Student: The target is a BlaI/MecI/CopY family transcriptional regulator from a Clostridia bacterium: MNGPNFSDGEWKLMNLLWDENPLTIANMVHALRNDTGWGKATINIMLNRLAEKGAVRIEFDGRAKFFYPIIQRNDAVKQEAKSTLARINTGSLGLLISTMTKESALSDDEINELINILKKGGEDK

The starting design is a two-helix minibinder: PTVKEKIGEVDVMIGVLEDMKAELTAGLPPTSKEYIRDMKTDNDMIAVLERKRKKLLAELAAMQ

Modelled complex:
């Protein structure tokens, strides 16, 4: 398995769904209005791609589609980190940290400590 | 997020770093400068995360 292979936009939708589910397309349009401004058609295309990847499931109640995440945030983040490692050989804890910072287990001081370790390792190349 | 959820996030990060260490061992001689440098980096990051994990476990125990 090559990791989740989500685009930046698909990550934004998954983060919305992990924070609150189910959501409709209208919910996602509203949530992202000040970030991306994407309309329903754009979000629908990305959600169909996520469904094809097995990341979300769709329930239809006869009036609206409701979207649920299938994969867990931690699993998706781990797979992304592994895919990055396979390309670069050092992985990117910075990428992992940035995707988790909204609900991070780590304090700002701890994040800075990890960043400094990564910078020192990169400088010694 | 809850204390339990924070522990889960830290465990994911440690697991990624342990997987990265395994890739180093599989791909590089242990005497190479690259192995030594990257293994130290990964171990240093694990140490930070283990320290946080210990604090979170203490917080969890105090809630019970």
């Amino acid at each position: 398995m090559n990791g989740p292979n989500f685009s930046d936009g698909e990550w934004k939708l998954m983060n919305l769904l992990w924070d609150e589910n189910p959501l409709t397309i209208a919910n996602m349009v509203h949530a992202l209005r000040n970030d991306t401004g994407w309309g329903k058609a754009t979000i629908n295309i990305m959600l169909n791609r996520l469904a094809e990847k097995g990341a979300v499931r769709i329930e239809f109640d006869g009036r609206a589609k409701f979207f649920y995440p299938i994969i867990q945030r931690n699993d998706a983040v781990k797979q992304e980190a592994k895919s990055t490692l396979a390309r670069i050989n050092t992985g990117s804890l910075g990428l992992l940290i940035s995707t988790m910072t909204k609900e991070s287990a780590l304090s700002d001081d701890e994040i800075n400590e990890l960043i400094n370790i990564l910078k020192k390792g990169g400088e010694d190349k | 997020p809850t204390v339990k959820e924070k522990i889960g996030e830290v465990d994911v990060m440690i697991g990624v770093l342990e997987d990265m260490k395994a890739e180093l061992t599989a791909g590089l001689p242990p005497t190479s400068k690259e192995y030594i440098r990257d293994m130290k980096t990964d171990n240093d990051m694990i140490a930070v995360l283990e320290r946080k994990r210990k604090k979170l476990l203490a917080e969890l125990a105090a809630m019970q």

Where does it sit?

Tutor: Against the target's C-terminal region. Binder helix 1 meets target L96, A105 and L106, while helix 2 lies along L114, I117 and the acidic E110 and E113. Every structure and binding outcome here is computed, not measured. Each variant is compared with the template, the best design so far.

Student: What does D38→R do to the binder?

Tutor: Predicted affinity holds level, so the template stays. In helix 2, D38 has no steady partner, and arginine only grazes target T90.

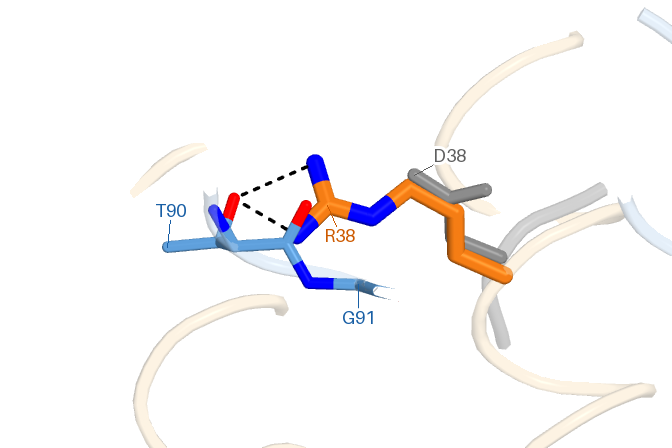
D38→R near target T90 and G91, with the old side chain gray, the new one orange and target residues blue. Dashes in these pictures mark polar contacts in a single prediction; the description keeps to bonds found in a majority of the models.

Student: And E5→D/D38→R/D42→R?

Tutor: The set is predicted to be tolerated, without gain, and is not kept. None of these positions holds a steady target contact before or after, so the changed charges apparently have nothing to pair with.

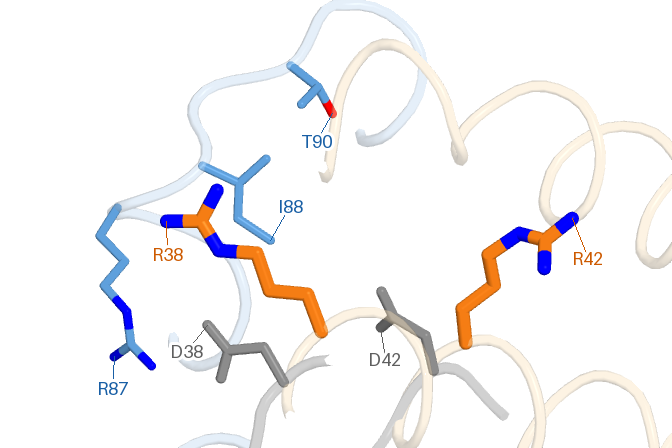
D38→R/D42→R with target R87, I88 and T90.

Student: What about K52→R?

Tutor: The calculation has no preference, so lysine stays. Either side chain lies against target L106, hydrogen-bonds to the A105 backbone and forms a salt bridge with E110.

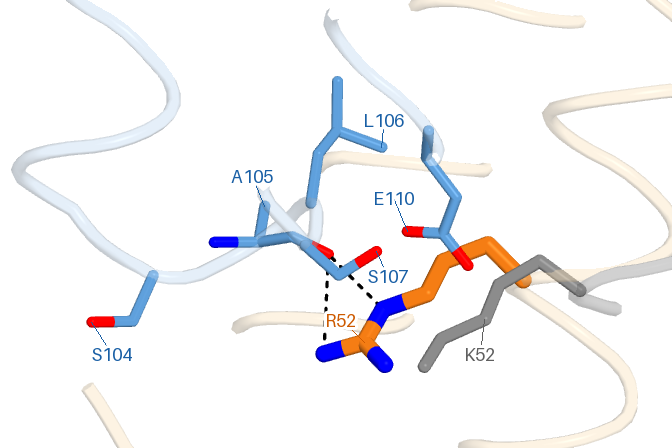
K52→R with target A105, L106 and E110.

Student: K55→R?

Tutor: Predicted affinity is about the same, and the template stands. Near the end of helix 2, arginine turns a glancing contact with target E110 into a salt bridge. It may add little because binder K52 already pairs with that glutamate.

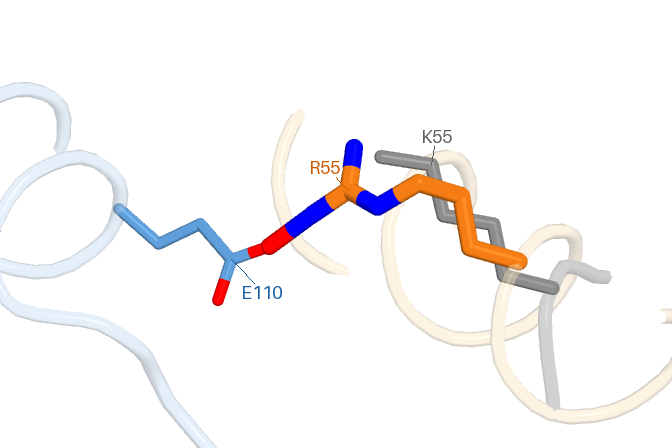
K55→R with target E110.

Student: How does E9→R/G15→A/D19→F fare?

Tutor: Predicted affinity rises sharply, and this becomes the template. The binder shifts its pose, with helix 1 engaging more of the target. Position 9 moves its hydrogen bond from the backbone of target A105 to that of E103. Previously idle positions join in: A15 brushes target V77 and A81, and F19 rests against K78, A81 and K82. Binder K4 and E5 also gain salt bridges to target D19 and K12. Added nonpolar contact plausibly helps, but no single edit can take the credit.

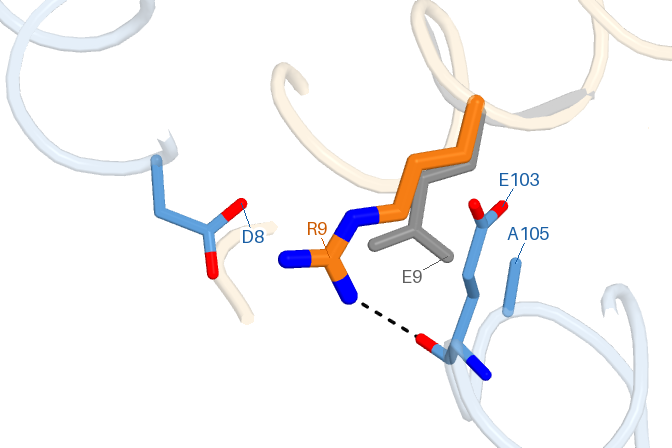
E9→R with target D8, E103 and A105, the old binder overlaid on the new pose.

Student: What happens with A15→L?

Tutor: It is predicted to be severely damaging, and alanine stays. The variant has no reliable placement on the target. Alanine sits close to target V77 and A81, so I infer that leucine lacks room.

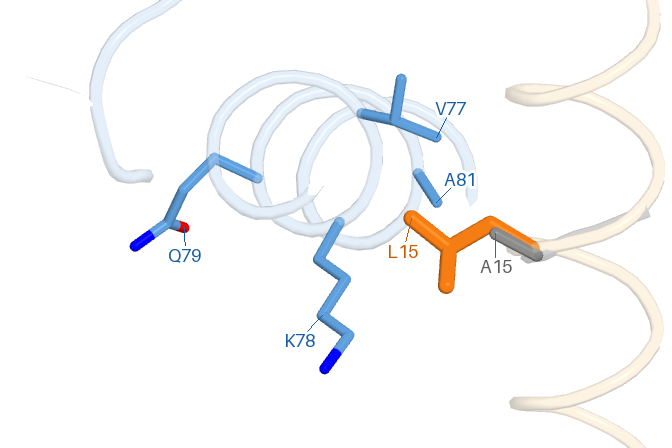
A15→L overlaid on the template's pose, with target V77, K78 and A81.

Student: And D42→R alone?

Tutor: It is favored by the calculation and carried forward. Aspartate in helix 2 only skims target L93, whereas arginine forms a salt bridge with E123. Binder M20 and E23 also pick up target L96 and T90. The same edit found no partner earlier, which suggests that its value depends on the shifted pose.

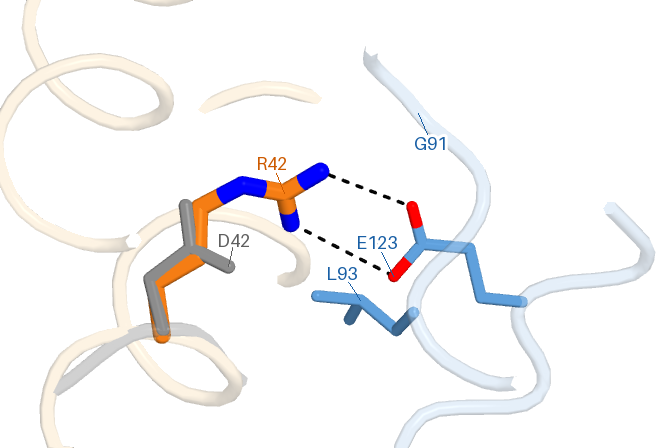
D42→R with target G91, L93 and E123.

Student: F19→L?

Tutor: Leucine is predicted to be tolerated but no better, so F19 remains. It keeps the contacts with target A81 and K82 and adds L85. A nonpolar side chain seems sufficient here, with or without a ring.

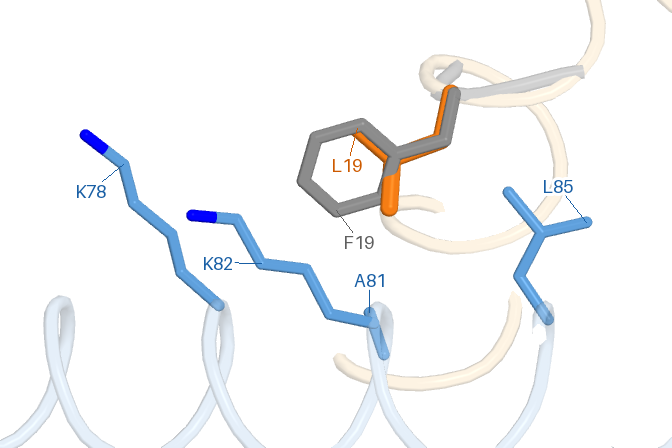
F19→L with target K78, A81, K82 and L85.

Student: What of K6→I/A15→F/K55→H?

Tutor: This variant is expected to be a much weaker binder and is dropped. No dependable complex emerges to inspect. In the template, K6 touches target A105 and K55 grazes E110, so either edit could contribute. Crowding at position 15 is my main suspect, given the result with leucine alone.

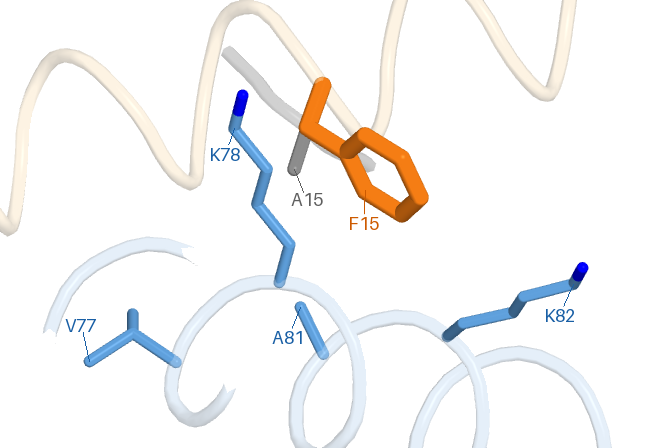
A15→F with target V77, K78, A81 and K82.

Student: How about K52→Q?

Tutor: Predicted affinity falls, so K52 stays. Glutamine still lies against target L106 and E110 and even hydrogen-bonds to the A105 backbone, but it cannot form the E110 salt bridge. The positive charge appears to matter more than that hydrogen bond.

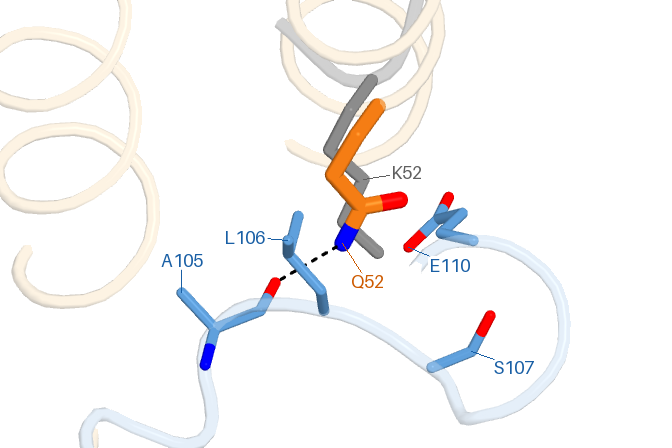
K52→Q with target A105, L106 and E110.

Student: V12→N/M13→I/L49→R?

Tutor: The calculation strongly disfavors it, and the template is unchanged. The variant's placement is too uncertain to read. In the template, V12 fits against target V77, E80 and A81, M13 against M100 and E103, and L49 against L106. Putting polar or charged groups into largely nonpolar contacts is probably costly, as reshaping position 13 may be, but the effects cannot be separated.

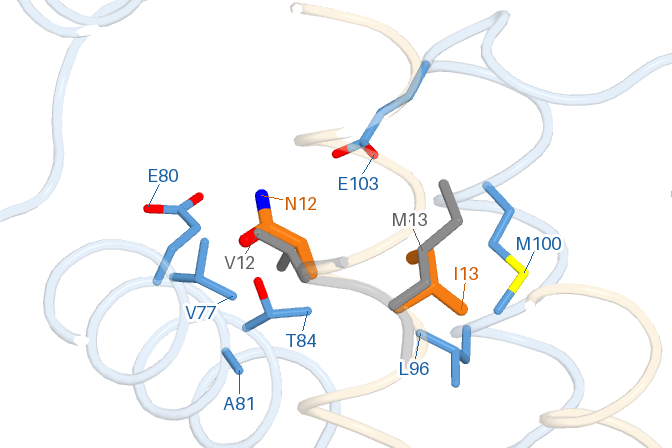
V12→N/M13→I overlaid on the template's pose, with target V77, E80, A81, M100 and E103.

Student: And K4→Q/R9→K/D11→P?

Tutor: The combination is predicted to be damaging and is set aside. Q4 loses the salt bridge to target D19, and K9 trades arginine's bridge to target D8 for one to E103. P11 still touches target V77, but proline lacks the backbone NH that a helix uses for hydrogen bonding. Lost charge pairing or a strained helix 1 could explain the drop.

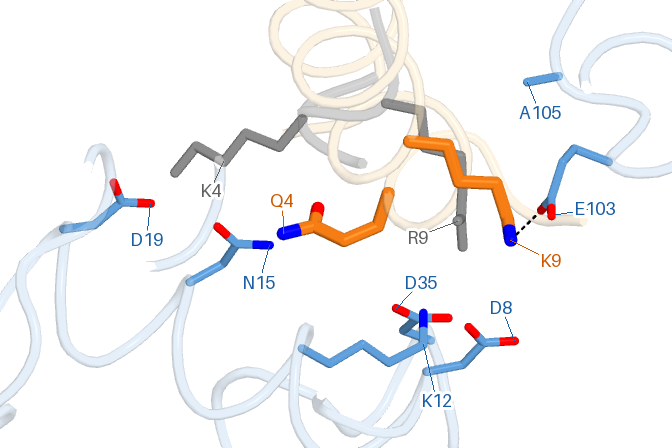
K4→Q/R9→K with target D8, D19, E103 and A105.

Student: What does K52→R do on this template?

Tutor: Again, predicted affinity hardly moves, and lysine is retained. Arginine preserves the salt bridge to target E110 and adds a hydrogen bond to the A105 backbone. Either cation seems to serve.

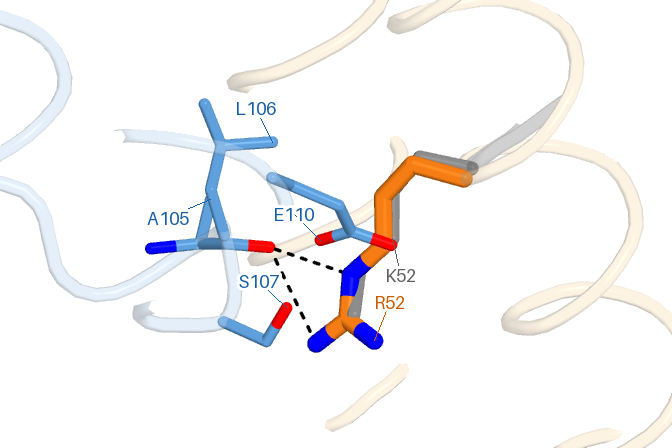
K52→R with target A105, L106 and E110.

Student: E5→D/F19→D/K33→E?

Tutor: Predicted affinity falls steeply, so none is kept. D5 retains the salt bridge to target K12 but no longer nestles against it, and position 33 has no steady partner either way. Binder D19 makes only faint contact with target A81, K82 and L85, where phenylalanine sat firmly on the first two. Losing that nonpolar cover is a likely cause, though it is not isolated.

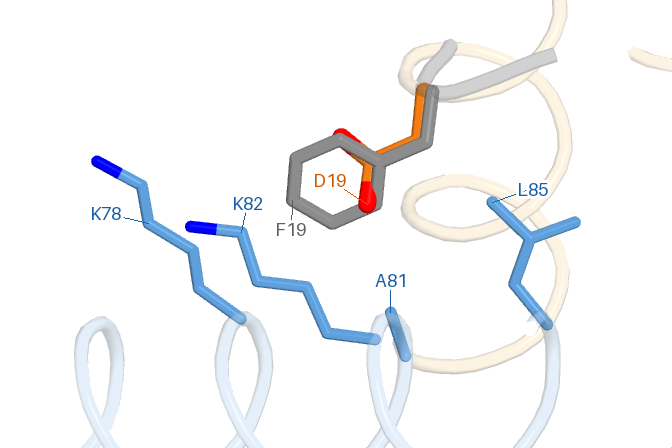
F19→D with target K78, A81, K82 and L85.

Student: And D38→R on this template?

Tutor: Here it is predicted to be advantageous, and it joins the template. In this pose, binder D38 sits near target E123, acid beside acid. Arginine makes only slight contact there, so relief of repulsion is a plausible reason; the starting design showed no such repulsion. Binder R37 also gains a hydrogen bond to the backbone of target G121.

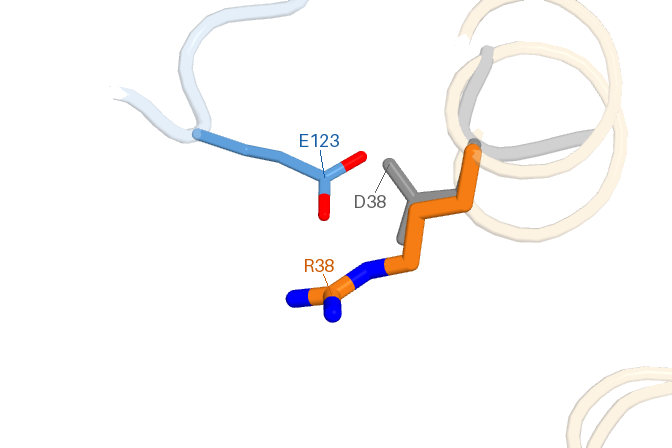
D38→R with target E123.

Student: R9→P/L17→F/R51→K?

Tutor: It is expected to be a weaker binder, and the template holds. P9 loses the hydrogen bond to the target E103 backbone and may distort helix 1, while K51 loses the salt bridge to target E113. F17 reaches target L93 as well as L96, but any benefit is apparently outweighed.

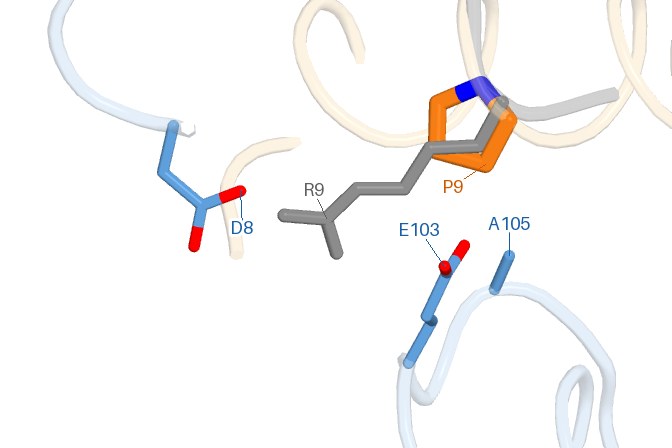
R9→P with target D8, E103 and A105.

Student: What about R42→L?

Tutor: Leucine is disfavored by the calculation, so arginine stays. Both touch target L93, but only arginine bridges to E123, which suggests that the charge pair is what helps in this pose.

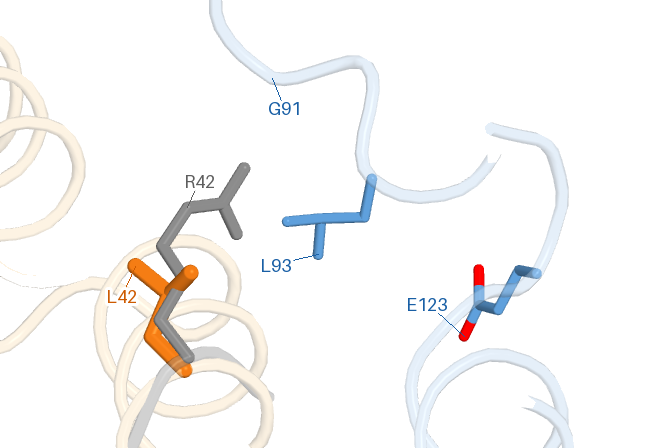
R42→L with target G91, L93 and E123.

Student: Which design comes out best?

Tutor: The one carrying E9→R/G15→A/D19→F/D38→R/D42→R: PTVKEKIGRVDVMIAVLEFMKAELTAGLPPTSKEYIRRMKTRNDMIAVLERKRKKLLAELAAMQ

It is expected to be a far stronger binder than the start, and its modelled interface is confident.

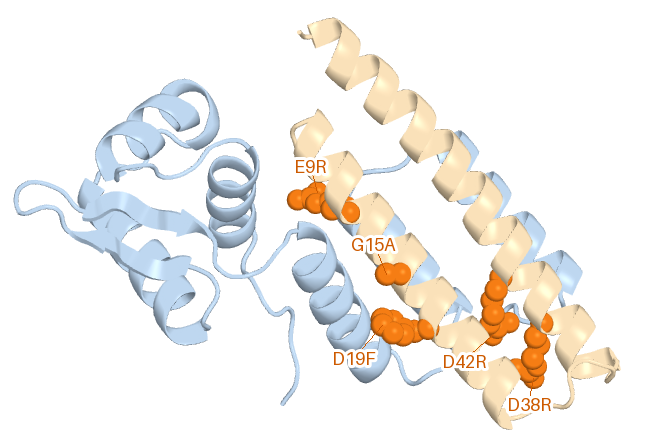
The whole final complex, with the target pale blue, the binder pale orange and side chains that differ from the start as orange spheres.

Student: So what does this target want from a binder?

Tutor: The predictions favor a nonpolar core edged with matching charges. On binder helix 1, that means a small residue at 15, facing target V77 and A81, and phenylalanine or leucine at 19, over A81 and K82. Binder V12, M13, V16, L17 and M20 extend that surface, while M45, V48 and L49 on helix 2 cover target L93, I97, L106, L114 and I117. None of those was edited alone.

Around the core, the predictions favor arginine at binder 38 and 42 near target E123, and lysine or arginine at 52 for E110. Binder K4, R9 and R51 pair with target D19, the E103 backbone and E113, though their support comes only from combined edits. The calculation disfavors bulk at 15 and losing the positive charge at 42 or 52. Less certainly, it also argues against aspartate at 19, polar residues at 12 and 49, and proline within helix 1.